# Shaping a minibinder against a Chitinophagaceae response regulator

The target, a response regulator from Chitinophagaceae: MNPTKIYYVEDDRDDAELLTDAFAGVGYGITVFPNPVELFHALHADEFLPTLIILDINLPVMDGIEALHLLKVEPKFKRIPVALLSTTPASATGKVDERQLVFLKPTEYHEYEKIVTRLLSLSESEQPM

The starting binder: HLSEAEREREREERREYLEALRLFARIMDRMYREILRIREAGDRERFRRAAENFEFFVELAPLFYREHVAARPHPEIERLLEIAREQLRRLQ

Structure prediction before any mutation:
């Protein structure tokens, strides 16, 4: 079993702080990258892969759906659970497999707590090593 | 000797691989154009970091040449990767 290790890609500092603070409120740290290329750099350098990757969909240059597609092509990374965060309803993206988890970014703190609980469940319920 | 189900899975995997390579090429083009905009703006530190990220992303290309895809990279992708390598040289 791998210890919880969460990577989050978000280019907006305020949004990054909101999710980071919500995780800290329940006792977990997360590592934030401002773009998917820096995420890929960390994944390539890692001795132990993250147990969850969280991608904001709305990223400049390479968006979160594009990053997800590149992760799924590489056998080493394709088994890592990915959650997408969006300011738009999941049905509006149209480009995501129905089984892909997409969360709408909340407007209230209590909704952040619920999202963190679901995200931790994904990280902790993964296949044994 | 493969069953028809096995052949269909291989065709699907090849299609997914080629789509990922085309996506990779499109992202490289967008990154290069953004670097040119940053250069015109004169932000030397932002330019340096963007160029380093582009160089690293281009070096991810081996992830798209894995042998589990039975065919060589699509010729269009090889041409685009050569363009990206030339663009990288120009940034130096």
């Amino acid at each position: 079993m791998n210890p919880t290790k969460i990577y989050y890609v978000e280019d907006d500092r305020d949004d990054a702080e909101l999710l980071t603070d919500a995780f800290a409120g329940v006792g977990y740290g997360i590592t934030v990258f401002p773009n998917p290329v820096e995420l890929f750099h960390a994944l390539h350098a890692d001795e132990f892969l993250p147990t969850l990757i969280i991608l904001d969909i709305n990223l400049p240059v390479m968006d979160g759906i594009e990053a997800l597609h590149l992760l799924k092509v590489e056998p080493k990374f394709k088994r890592i659970p990915v959650a997408l965060l969006s300011t738009t309803p999941a049905s509006a993206t149209g480009k995501v497999d129905e089984r892909q988890l997409v969360f709408l970014k909340p407007t209230e703190y209590h909704e952040y707590e619920k999202i963190v609980t679901r995200l931790l469940s994904l990280s902790e319920s993964e296949q044994p090593m | 000797h493969l069953s028809e189900a096995e052949r269909e899975r291989e065709r699907e995997e090849r299609r997914e691989y080629l789509e990922a390579l085309r996506l990779f090429a499109r992202i490289m083009d967008r990154m290069y154009r953004e670097i040119l905009r940053i250069r015109e703006a004169g932000d030397r530190e932002r330019f340096r970091r963007a160029a380093e990220n582009f160089e690293f992303f281009v070096e991810l290309a081996p992830l798209f040449y894995r042998e589990h895809v039975a065919a060589r990279p699509h010729p269009e992708i090889e041409r685009l990767l050569e363009i990206a390598r030339e663009q990288l040289r120009r940034l130096q």

All structures here are computer models, and every effect on binding is predicted from them rather than measured.

## The patch around target V61, M62 and E66

Problem: Might the binder variant R30->I/L63->I be expected to bind more poorly than the incumbent, the best design so far?

Solution: Yes, far poorer binding is expected, and no reliable binding arrangement emerges. In the starting design, R30 on the binder's first helix hydrogen-bonds to the backbone of target V61 and forms a salt bridge with target E66. Isoleucine can do neither. Binder L63 has no steady contact to lose, so R30 is the likelier cause.

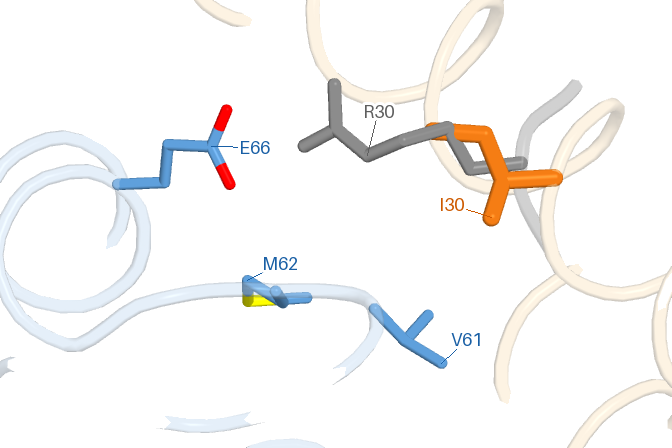
R30->I near target V61, M62 and E66, with the old side chain gray, the new one orange and target residues blue. These views use one predicted model apiece and draw its polar contacts as dashes; the text counts only contacts that most of the models share.

Problem: Tell me if I27->T/R49->H compromises predicted binding.

Solution: Yes, it does. Binder I27 rests against target M62 and E66, while the smaller, more polar threonine keeps only M62. Binder H49 merely grazes target E38, so thinner packing at 27 may be responsible.

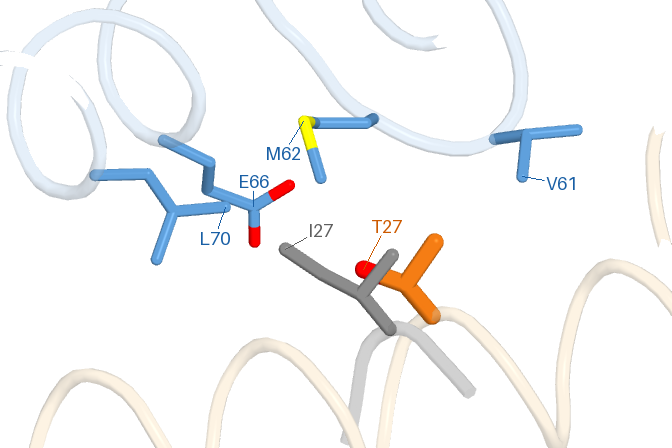
I27->T beside target V61, M62, E66 and L70.

Problem: Does N53->R/F57->S leave modelled binding intact?

Solution: No, it impairs it. On the binder's second helix, F57 covers target V37, F40, M62 and L70, whereas serine only brushes V37. Binder R53 touches target V37 just as asparagine does, which points to the uncovered hydrophobic patch as the trouble.

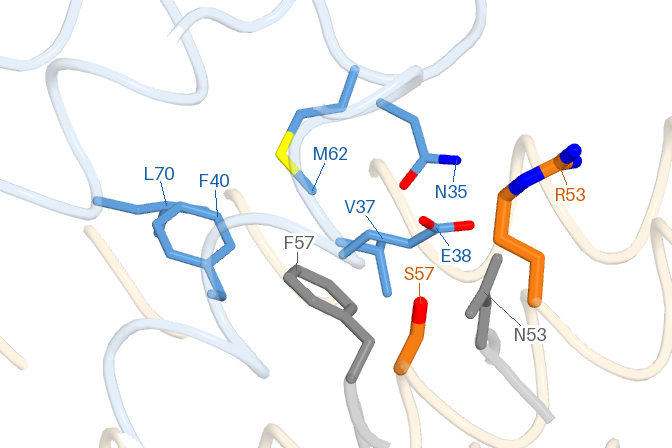
F57->S and N53->R near target V37, F40, M62 and L70.

Problem: How is R30->H/F57->D predicted to affect recognition of the target?

Solution: Recognition suffers severely, with no trustworthy model of the complex. Histidine is shorter than arginine and mostly uncharged, while aspartate brings a charge to the greasy patch under binder F57. Either could be damaging.

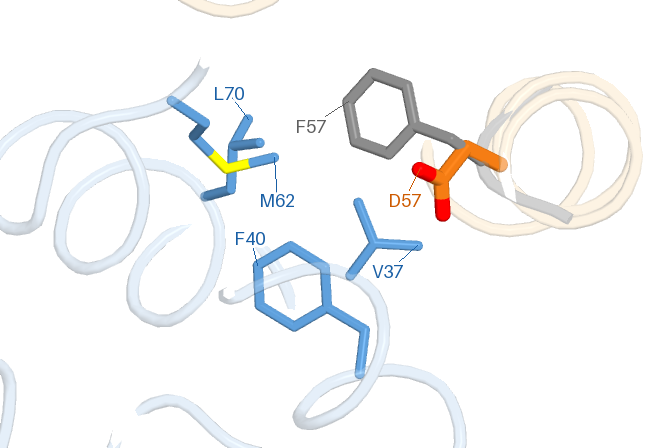
F57->D, laid onto the earlier design's pose, near target V37, F40, M62 and L70.

Problem: Might R30->K/R49->K be expected to bind more poorly?

Solution: No, binding should be similar, and the incumbent stays. Binder K30 preserves the hydrogen bond to target V61 and the salt bridge with E66, while binder K49 hardly reaches target E38. A long, positive side chain seems to be what position 30 needs.

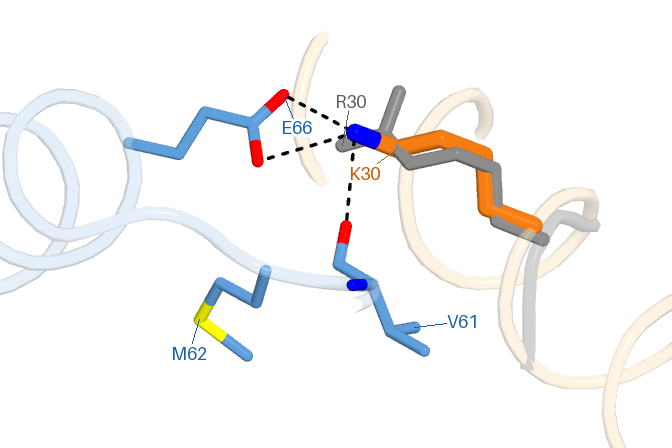
R30->K beside target V61, M62 and E66.

Problem: Tell me if R30->F/F64->A compromises predicted binding.

Solution: Yes, badly, and the binder finds no convincing placement. Phenylalanine has bulk but cannot make the polar bonds of binder R30. Alanine also removes the ring that binder F64 lays against target L70 and V73, so the blame may be shared.

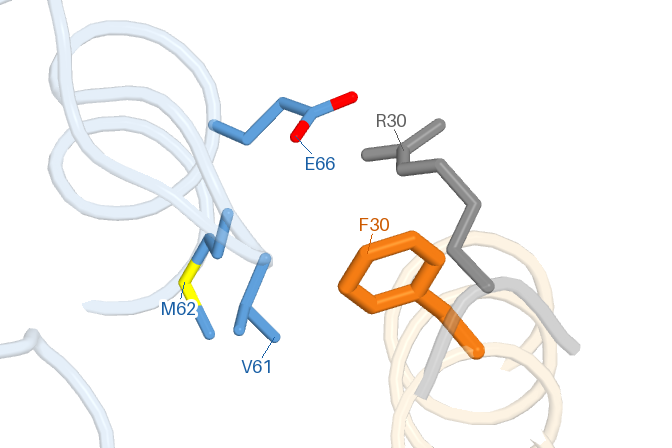
R30->F near target V61, M62 and E66.

## The helices bearing target H41 and L70

Problem: Does Y17->F/F56->K leave modelled binding intact?

Solution: Yes, and it improves it, making this variant the incumbent. Binder position 17 makes no steady target contact with either residue. Binder F56 lies against target F40 and H41; K56 instead hydrogen-bonds to H41 through its backbone. Binder L60 also reaches H41, while binder M31 leaves target V37 and binder E34 leaves target V61. The binder may sit more favorably, but neither swap is tested alone.

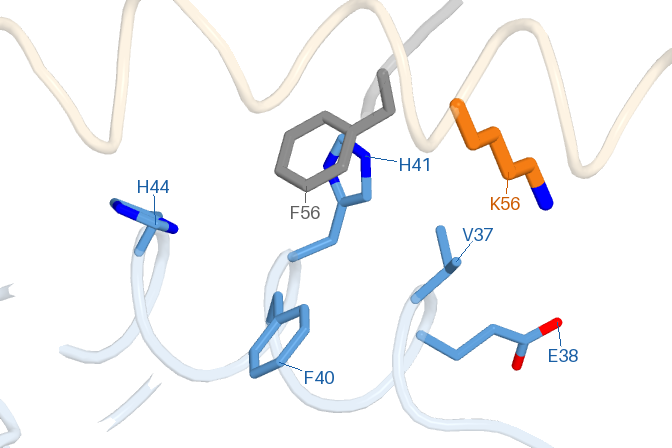
F56->K near target E38, F40 and H41.

Problem: What should F24->D/I27->M do to recognition?

Solution: It should suffer greatly. Binder F24 leans on target L70, and aspartate trades that for a hydrogen bond to target H69. Binder M27 shifts from target M62 toward L70, binder L23 loses target E66 and L70, and the binder's K56 hydrogen bond disappears. The new polar bond apparently cannot repay these losses.

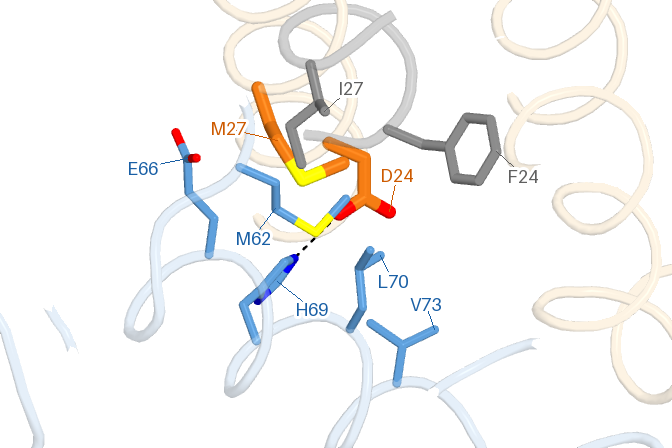
I27->M and F24->D near target M62, E66, H69 and L70.

Problem: Might K56->R/F64->Y be expected to bind more poorly?

Solution: No, binding should be comparable. Binder R56 keeps the backbone bond to target H41 and adds a salt bridge with E38. Binder F64 touches target E74 in the incumbent, and tyrosine adds L70. The extra contacts bring no evident gain, so neither swap is kept.

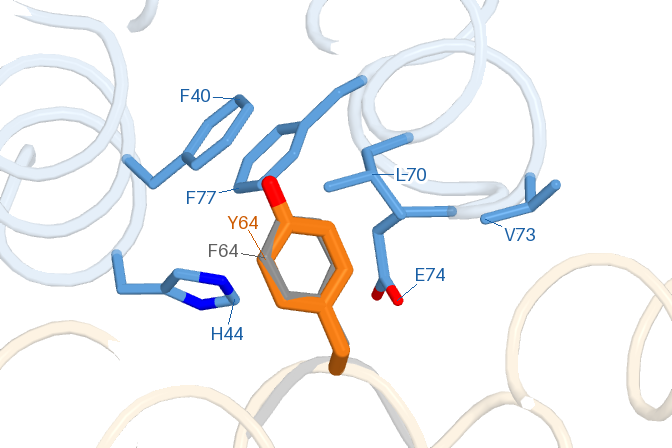
F64->Y near target L70, V73 and E74.

Problem: Tell me if N53->S/F57->W compromises predicted binding.

Solution: No, it is intact, though the incumbent remains. Binder W57 extends the incumbent's contact with target V37 and M62 to F40 and L70, while binder S53 loosens its hold on V37. A gain and a loss may cancel.

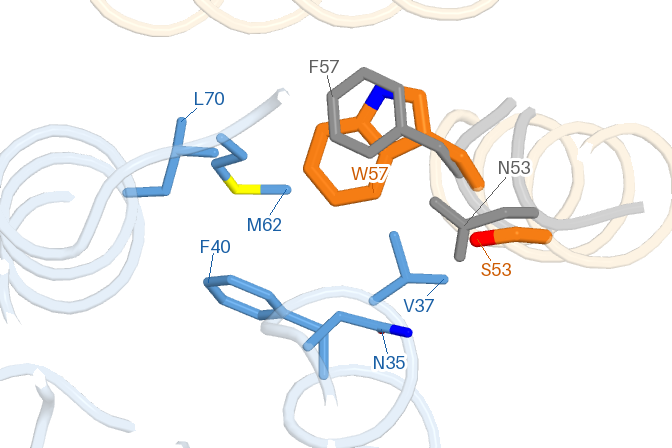
F57->W and N53->S near target V37, F40, M62 and L70.

Problem: Does E59->A/L60->H leave modelled binding intact?

Solution: Yes, essentially untouched, and the incumbent stands. Binder E59 only skims target H41, and alanine gives that up. Binder L60 covers target V37, F40 and H41, whereas histidine settles against H41 and H44. Its ring may supply enough surface to compensate, even with the binder's K56 hydrogen bond gone.

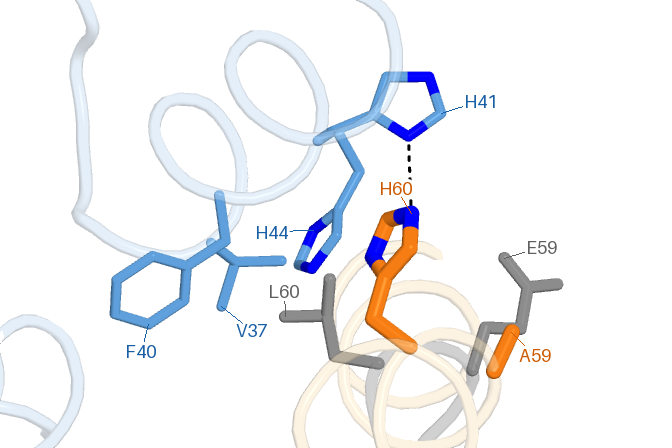
L60->H and E59->A near target V37, F40, H41 and H44.

## The rim around target V73 and E74

Problem: How is F64->V/E67->F predicted to affect recognition?

Solution: It looks essentially the same, so the incumbent holds. Valine at binder 64 scarcely touches the target. However, binder E67 sits near the like-charged target E74, and phenylalanine replaces that pairing with packing against E74 and P75, perhaps offsetting the smaller side chain at 64.

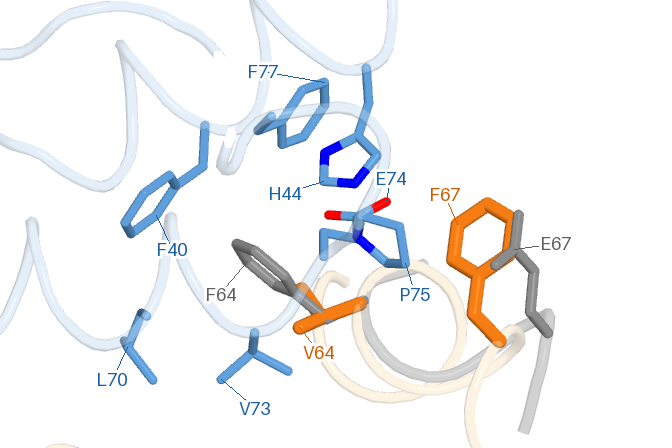
F64->V and E67->F near target V73, E74 and P75.

Problem: Might L23->K/F64->I be expected to bind more poorly?

Solution: Yes, poorer binding is expected. Binder L23 nestles against target E66 and L70, but lysine touches H69 instead. Binder I64 moves from target E74 to V73. Since other variants tolerate changes at 64, losing the leucine is the stronger suspect.

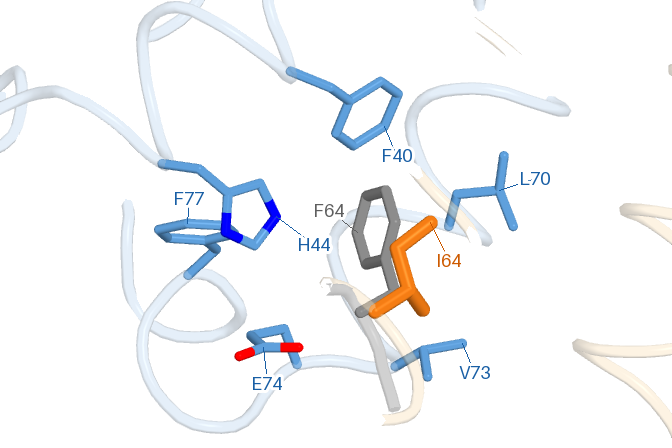
F64->I near target L70, V73 and E74.

Problem: Tell me if F57->M/F64->M compromises predicted binding.

Solution: No, it is about level, and the incumbent stays. Binder M57 retains target V37 and M62, while binder M64 retains target E74 and adds L70. Sizeable hydrophobic side chains seem sufficient here, without aromatic rings.

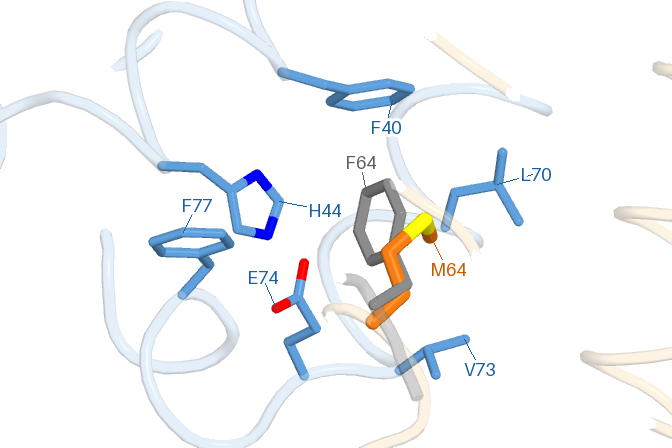
F64->M near target L70, V73 and E74.

## The surface around target V37 and F40

Problem: Does R30->E/L60->A leave modelled binding intact?

Solution: No, it impairs it drastically, leaving no credible complex. Glutamate at binder 30 would face the like charge of target E66, and alanine is probably too short to cover target V37, F40 and H41 as binder L60 does.

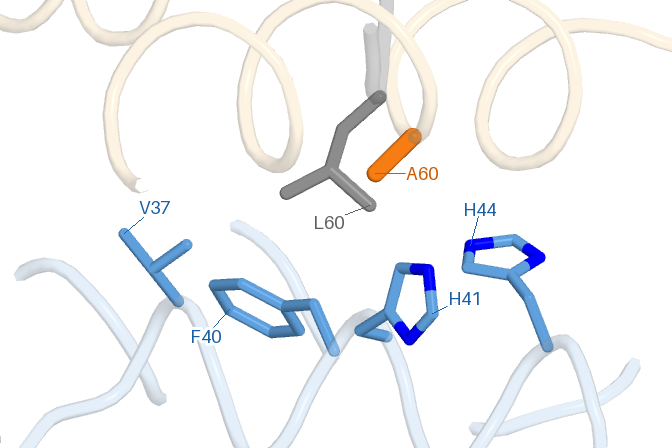
L60->A near target V37, F40 and H41.

Problem: What should E13->R/N53->I do to recognition?

Solution: It should improve, and this variant becomes the incumbent. Binder N53 touches only target V37, while isoleucine fits against N35, V37 and V61. Binder L23 trades target E66 for V73, and binder M31 gains target M62. Broader nonpolar packing plausibly helps, although binder R13, with no steady contact, could contribute through its charge.

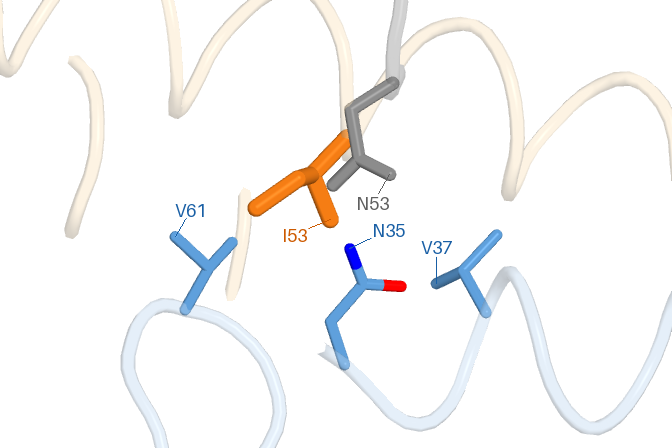
N53->I beside target N35, V37 and V61.

Problem: Might M31->L/L60->N be expected to bind more poorly?

Solution: Yes, far more poorly. Binder L31 keeps methionine's contacts with target V61 and M62, but binder N60 barely reaches target F40 and H41, which leucine covers. Binder F24, I35 and K56 lose contacts too. Asparagine, smaller than the tolerated histidine, may offer too little surface.

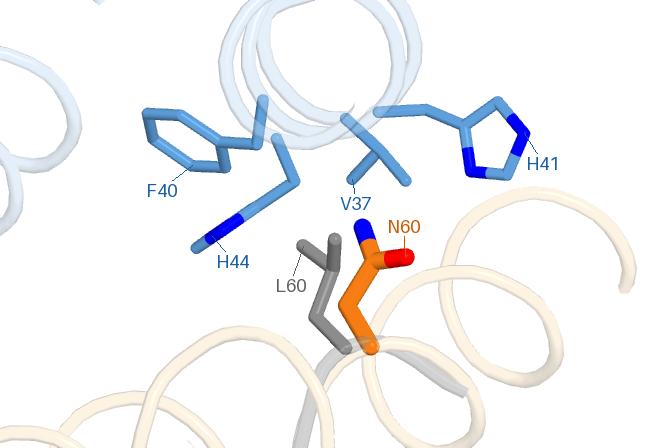
L60->N near target V37, F40 and H41.

## What the target asks of a binder

The best design carries E13->R/Y17->F/N53->I/F56->K and is predicted to bind far better than the start.

Its sequence: HLSEAERERERERRREFLEALRLFARIMDRMYREILRIREAGDRERFRRAAEIFEKFVELAPLFYREHVAARPHPEIERLLEIAREQLRRLQ

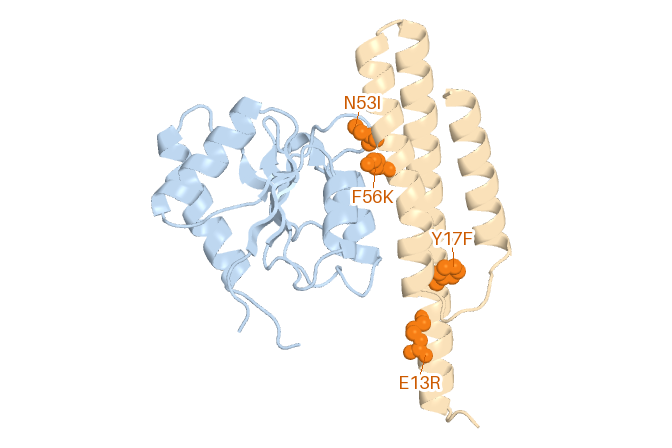
The final complex, with the target pale blue, the binder pale orange and side chains that differ from the start as orange spheres.

The predictions favor arginine or lysine at binder 30, bonding to target E66 and the V61 backbone. Around it they favor hydrophobic binder residues: L23 and F24 on target L70, I27 and M31 on target M62, and I53 on target N35, V37 and V61. Binder 57 suits phenylalanine, tryptophan or methionine over target V37 and M62, and binder 60 suits leucine or histidine against target H41. Lysine or arginine serves at binder 56, and binder 64 is fairly forgiving.

With the caution that every swap comes paired, the predictions argue against losing the positive charge at 30, placing charged residues at 23 or 24, and using small or short polar side chains at 27, 57 or 60.